The target is a DUF2750 domain-containing protein from Gammaproteobacteria.

Target sequence: MTDTNPPSADFMAQVQATQTLWALQDQASEGWVVLDSINFENADVMPVWSSIELAKSHCVDEWKDYVPMSISLADWLEFWVEDLAEDNVLIGVEWRDGGEYIELELVEFSQMVAKLETL

Starting nanobody (VHH), numbered sequentially: EVQLVESGGGLVQPGGSLRLSCAASGFEFILRLMSWVRQAPGKGLEWVATIGGLNGRIDYVDSVKGRFTISRDNAKKSLYLQMNSLRAEDTAVYYCAKMVSRTDEIVSRGQGTLVTVSS

The predicted pose of the binder on its target:
């Protein structure tokens, strides 16, 4: 039970402090980047990070033309969840290549971060 | 298929109270902006109140502030409107509405429930 790491305490603390999630934008399409799920065939994952530095670290090599995209927590909860709900997209929290990372259902992830929103 | 079913309307004296309910299905209720709108005899639709999904933000038309309370129960996928201190001008068919947050437009509404405030 305690070995499963829902979004780390560091992830949650950073998002609470900055009120911001980070994703990647494809400059060519201006759309947000999604990837194949490591856990489910034919499922997409939207990678998200707690900081621009973590997101930017992936913008190298074949991904050099992706850029970090900030999403305020308010915009996530008001607008992004509605858009993403139509696409059956999982959330890859603190995503990294070639390693274990947490994939959460959209509602699960969004309920967790909703607790962090300051009004 | 989106379904919204309103209930709780009826005949009530001025100054009285009613509680409207709306049972929702066919969409991710917890994520959606929801509203009550009403239509008085011979008039167009009037927005009454809105409650956000995960962000919980609430707003009312001025004429009902202090008298009406919107609420939701996400576990039961239900939307409510507590109406106190009812007046004759509150007489209308009341509709539960699924909204688009970006545009404040109605995507779906139910069949409505009639509220009549009359001595």
């Amino acid at each position: 039970m305690t070995d499963t790491n829902p979004p780390s305490a560091d992830f949650m603390a950073q998002v609470q402090a900055t009120q911001t999630l980070w994703a990647l934008q494809d400059q060519a399409s201006e759309g947000w980047v999604v990837l194949d799920s490591i856990n489910f065939e034919n499922a997409d994952v939207m990678p998200v990070w707690s900081s621009i530095e973590l997101a930017k670290s992936h913008c190298v090599d074949e991904w050099k033309d992706y850029v970090p995209m900030s999403i305020s927590l308010a915009d996530w909860l008001e607008f992004w969840v509605e858009d993403l709900a139509e696409d059956n997209v999982l959330i890859g929290v603190e995503w990294r290549d070639g390693g274990e990372y947490i994939e959460l259902e959209l509602v699960e992830f969004s309920q967790m971060v909703a607790k962090l929103e300051t009004l | 298929e989106v379904q919204l079913v309103e209930s709780g309307g009826g005949l009530v004296q001025p100054g009285g109270s009613l509680r409207l309910s709306c049972a929702a299905s066919g969409f991710e209720f917890i994520l959606r902006l929801m509203s009550w709108v009403r239509q008085a005899p011979g008039k167009g639709l009037e927005w009454v109140a809105t409650i956000g999904g995960l962000n919980g933000r609430i707003d009312y038309v001025d004429s009902v502030k202090g008298r009406f309370t919107i609420s939701r129960d996400n576990a039961k996928k239900s939307l409510y409107l507590q109406m106190n201190s009812l007046r004759a001008e509150d007489t209308a068919v009341y509709y539960c509405a699924k909204m688009v947050s970006r545009t404040d437009e109605i995507v779906s509404r139910g069949q409505g429930t009639l509220v009549t405030v009359s001595s």

All structures and binding outcomes here are computer predictions, not measurements.

The first design carried I30→Y in the nanobody's CDR1, a mutation predicted to be very harmful. In the starting design, I30 rested against V107 and Q111 on a target helix, but with tyrosine the nanobody had no reliable placement on the target. Isoleucine is compact and nonpolar, which suits a neighbor like valine, and the long, rigid phenol side chain probably did not fit the same space. I30 was kept.

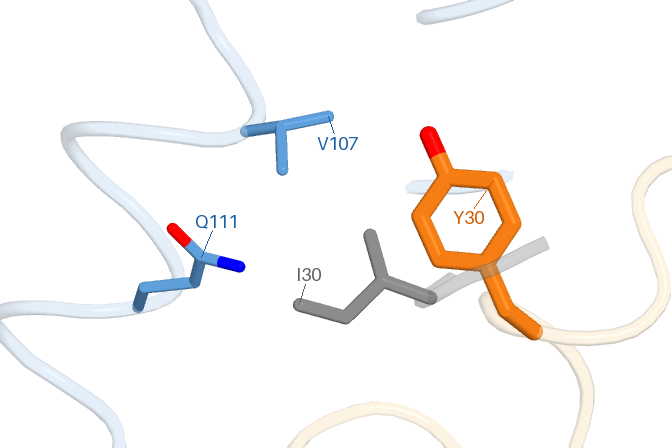
Close-up of I30→Y, with the old side chain in gray, the new one in orange, and target residues V107 and Q111 in blue. In every panel, a dashed line is a polar contact in that particular model; a bond that most other predictions lack is treated as absent in the text.

R32→F, also in CDR1, was predicted to be strongly deleterious relative to the starting design. The arginine had lain against the target's E82, a natural neighbor for a positive side chain. Phenylalanine removed both charge and flexibility, but the modelled complex was too uncertain to show which mattered. The starting design remained the best so far.

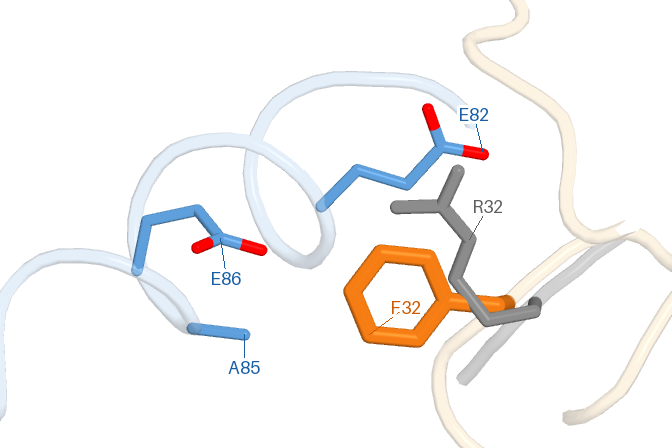
R32→F is shown beside target residues E82, A85 and E86.

In CDR3, the charge reversal D104→R was predicted to be beneficial. The aspartate had made no consistent contact with the target, whereas the arginine formed a salt bridge with the target's E78. That stretch of the target is rich in acidic residues, so replacing a negative charge with a long, positive side chain plausibly eased repulsion as well as adding an ion pair. This became the best design so far, and R104 was carried forward.

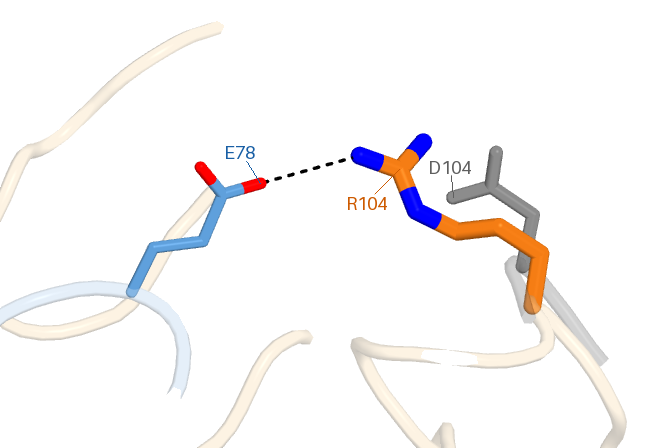
D104→R is shown with the target's E78.

R32→F was then made on top of D104→R, where it was predicted to be harmful. In this background R32 touched the target's E82 and also formed a salt bridge with E86. Phenylalanine stayed against E82 and reached A85, but could not keep the salt bridge. Elsewhere, the target's Q111 lost its contact with the nanobody's I30 and gained one with L54. The new packing apparently did not make up for the losses, and the mutation was dropped.

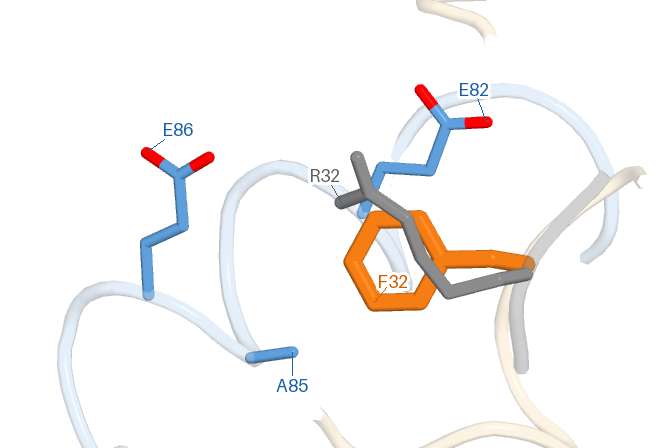
Target residues E82, A85 and E86 are drawn around R32→F.

The next design, R102→K in CDR3, was predicted to be highly deleterious. Arginine had lain against the target's F79 while forming a salt bridge with D83. Lysine kept the F79 contact but lost the salt bridge, despite having the same charge. This suggests that the site depended on arginine's longer reach and its flat guanidinium group, which can present paired hydrogen bonds to a carboxylate. The D104→R design stayed ahead.

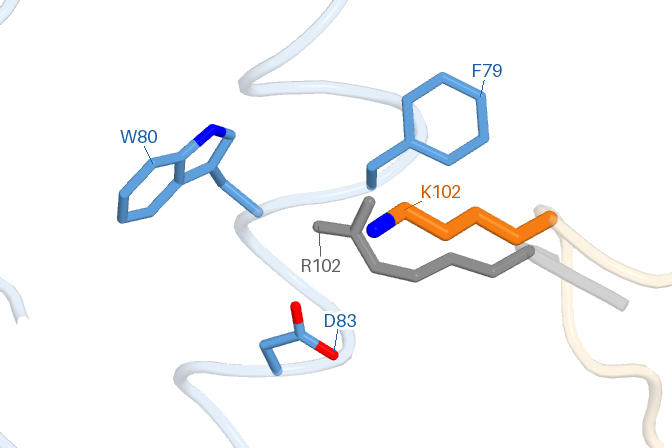
R102→K is shown with target residues F79, W80 and D83.

At the same position, R102→N was predicted to be very harmful as well. No dependable binding arrangement emerged for this variant. Asparagine can form hydrogen bonds, but it is neutral and much shorter than arginine, so it probably could not both cover the target's F79 and reach D83. R102 was retained.

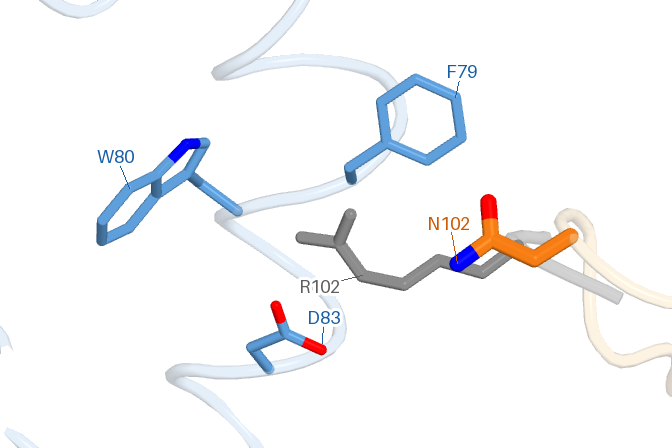
R102→N is overlaid on the earlier design's pose, near target residues F79, W80 and D83.

Back in CDR1, L31→F was predicted to be strongly deleterious. In the best design so far, L31 nestled among the target's V81, L106 and V107, a hydrophobic patch spanning two helices. With phenylalanine, the nanobody's position on the target became uncertain. Both side chains are hydrophobic, so the likely problem was shape, with a broad, flat ring taking the place of a smaller branched group. Leucine stayed.

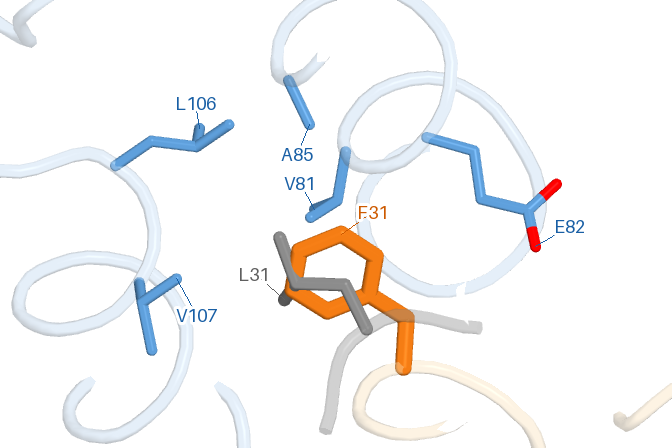
L31→F is shown among target residues V81, E82, A85, L106 and V107.

A design with R102→I in CDR3 followed, and the mutation was predicted to be very harmful. Where arginine had engaged the target's F79 and D83, isoleucine gave no trustworthy complex. A nonpolar side chain might suit F79 in principle, but this one is short and has nothing to offer the carboxylate of D83. It was not carried forward.

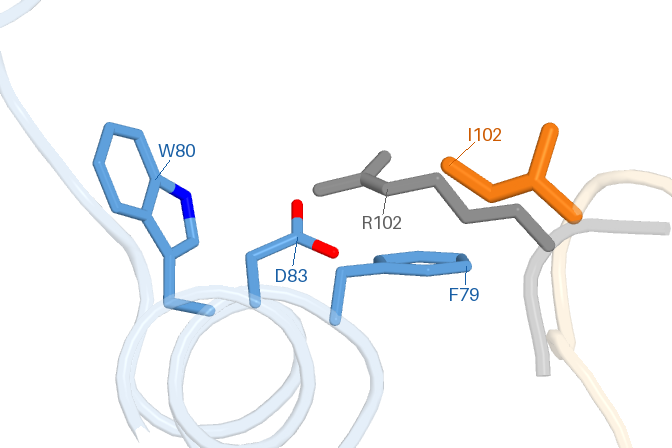
Target residues F79, W80 and D83 are drawn beside R102→I.

R102→Q was predicted to be harmful too, though less severely than the earlier replacements at this position. Glutamine preserved the contact with the target's F79 and gave up the salt bridge to D83. Lysine had done the same, so the contacts did not explain why glutamine fared better. None of the replacements showed the D83 pairing, which was the likeliest reason that arginine remained preferable.

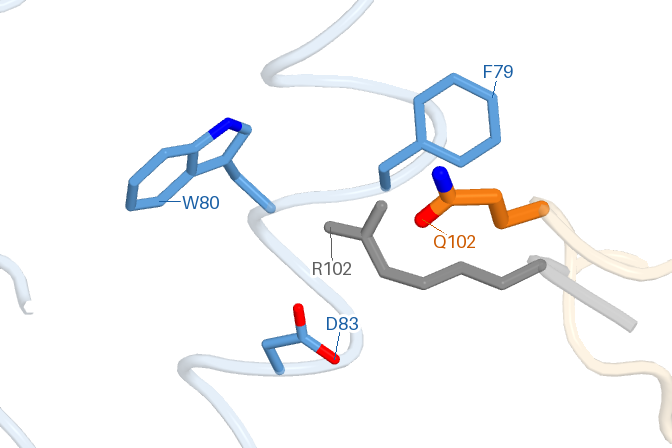
R102→Q is shown next to the target's F79, W80 and D83.

In CDR2, L54→Y was predicted to be highly deleterious. The leucine had sat against the target's L77 and S110, bridging the same two helices as the nanobody's L31. The tyrosine variant could not be placed with confidence. As at positions 30 and 31, an aromatic ring may have been too bulky for a space that fitted an aliphatic side chain. The best design so far still carried only D104→R.

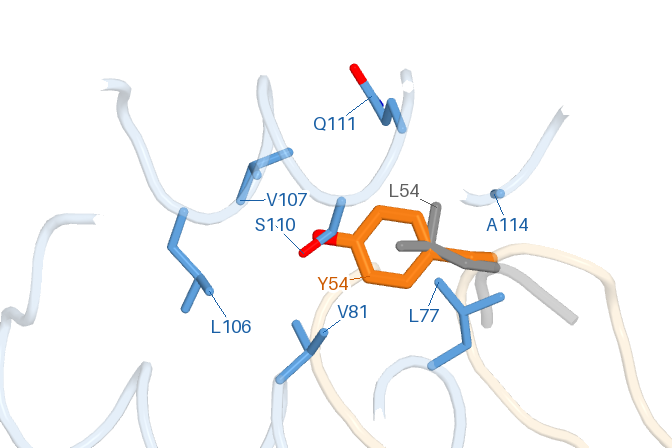
L54→Y is shown with nearby target residues, including L77, V81, S110 and Q111.

The CDR3 mutation V100→S was predicted to be helpful. Valine had only grazed the target's E82, and serine did the same, so the local contacts did not explain the gain. The visible difference lay in CDR2, where L54 now also touched the target's Q111. A smaller, polar residue may have let the loops settle a little differently against the helices. The design with D104→R + V100→S became the best so far.

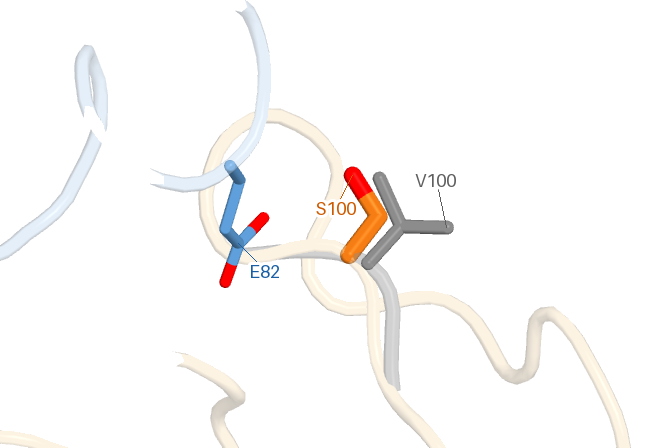
V100→S is shown with the target's E82.

On this new background, R102→I was again predicted to be very harmful. Arginine had still been lying against the target's F79 and pairing with D83, and isoleucine once more left the complex poorly defined. Serine at position 100 evidently had not reduced the dependence on R102, which was kept.

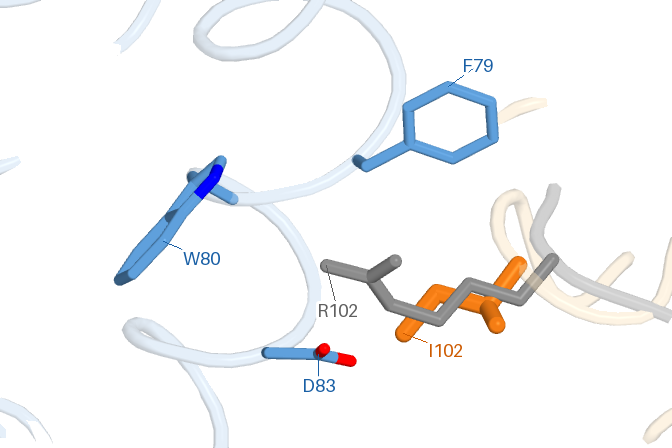
R102→I is drawn with the target's F79, W80 and D83.

N55→Y in CDR2 was predicted to be strongly deleterious. The asparagine had made only glancing contact with the target's E78 and E117, yet the tyrosine variant had no convincing bound position. Losing such light contacts seemed unlikely to account for so large an effect, and crowding by the ring was a more plausible cause. A residue that contributes little directly may still have little room to grow. N55 stayed.

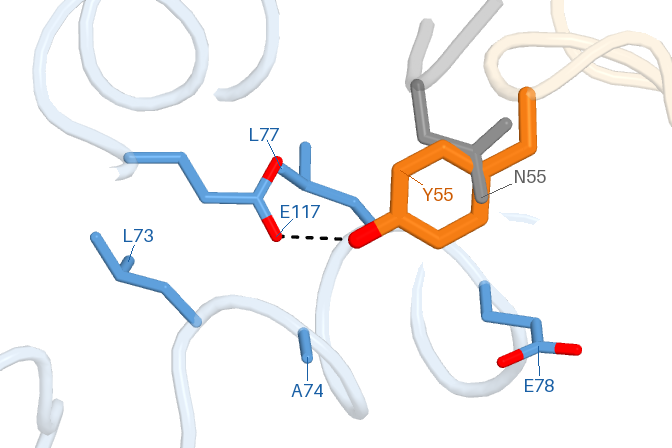
N55→Y is shown among target residues L73, A74, L77, E78 and E117.

Another design introduced S101→Y in CDR3, which was predicted to be very harmful. The serine had fitted closely against the target's E78 and F79. It hydrogen-bonded to the backbone of E78, and to E82 through both its side chain and its own backbone. With tyrosine, no reliable complex was obtained. Tyrosine also has a hydroxyl, but holds it at the far end of a ring, probably much too far out to rebuild that network. Serine was retained.

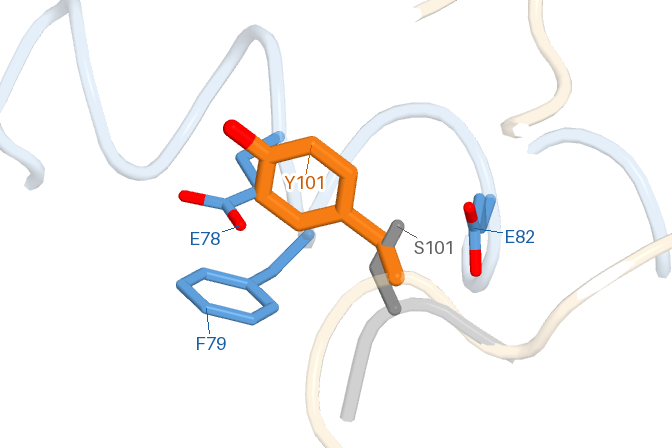
S101→Y is superimposed on the earlier design's pose, with target residues E78, F79 and E82.

In CDR1, L31→Y was predicted to be highly deleterious. Leucine's packing against the target's V81, L106 and V107 gave way to an uncertain binding arrangement, just as it had with phenylalanine. Since both aromatic residues fared badly, the ring's size and shape were a likelier cause than tyrosine's polar hydroxyl. The best design so far was unchanged.

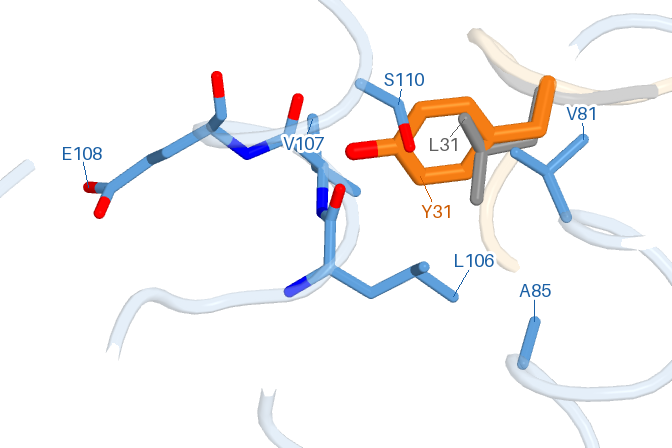
L31→Y is laid onto the earlier design's pose, among target residues including V81, L106 and V107.

R32→F, made this time on top of D104→R + V100→S, was predicted to be beneficial. Here arginine had lain against the target's E82 and formed salt bridges with E82 and E86. Phenylalanine gave up those ion pairs and settled against E82 and A85. In addition, the backbone of the nanobody's L33 gained a hydrogen bond to E82, and R102 now packed against the target's D83 as well as pairing with it. These gains plausibly outweighed the lost salt bridges, and the mutation was kept. It had been predicted to be harmful with D104→R alone, so its benefit depended on V100→S, although the contacts did not reveal how the two positions were coupled.

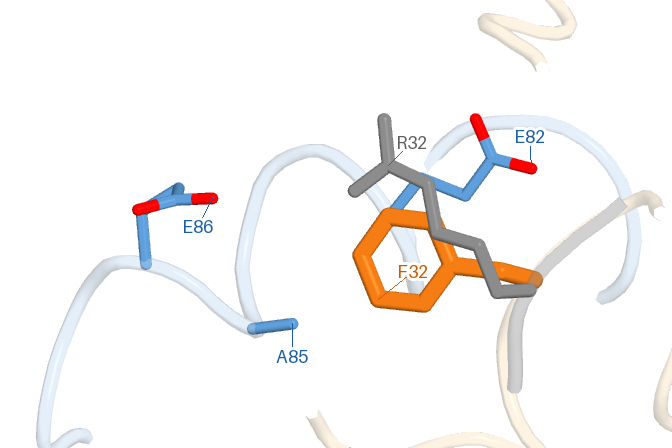
R32→F is drawn with the target's E82, A85 and E86.

The best design overall carried R32→F + V100→S + D104→R. It was predicted to bind far better than the starting nanobody, with a confidently modelled interface.

Final sequence: EVQLVESGGGLVQPGGSLRLSCAASGFEFILFLMSWVRQAPGKGLEWVATIGGLNGRIDYVDSVKGRFTISRDNAKKSLYLQMNSLRAEDTAVYYCAKMSSRTREIVSRGQGTLVTVSS

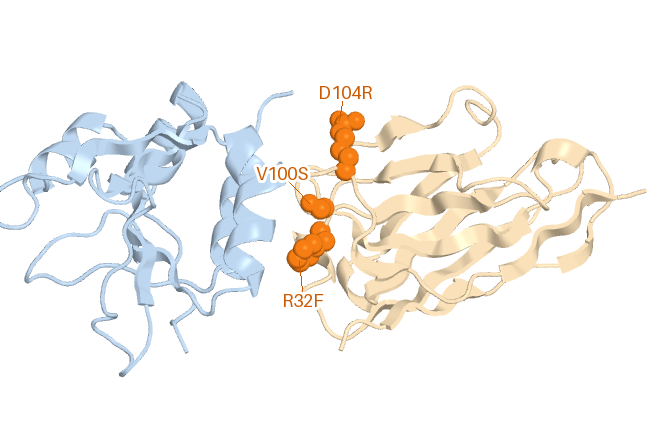
The whole final complex is shown with the target in pale blue, the nanobody in pale orange, and the side chains changed by R32→F + V100→S + D104→R as orange spheres.

Taken together, the predictions favored a binder with compact aliphatic side chains on the target's hydrophobic helical surface: I30 against V107 and Q111, L31 against V81, L106 and V107, and L54 against L77, S110 and Q111. Along the acidic stretch, they favored a small hydrogen-bonding serine at nanobody position 101, facing E78 and E82, and specifically arginine at 102, facing F79 and D83. In the final complex, the nanobody's E28 also touched V107, and its R57 paired with E117 and lay against L119, but neither position was varied.

Around that core, the predictions preferred serine to valine at nanobody position 100 and arginine to aspartate at 104. The R104 salt bridge to the target's E78 was not among the final design's steady contacts, so general charge complementarity may have mattered more than that particular pair. Phenylalanine at 32 was favored only once both of those mutations were present. The changes to avoid, by these predictions, were aromatic rings at nanobody positions 30, 31, 54, 55 and 101, and every tested replacement of R102, even lysine.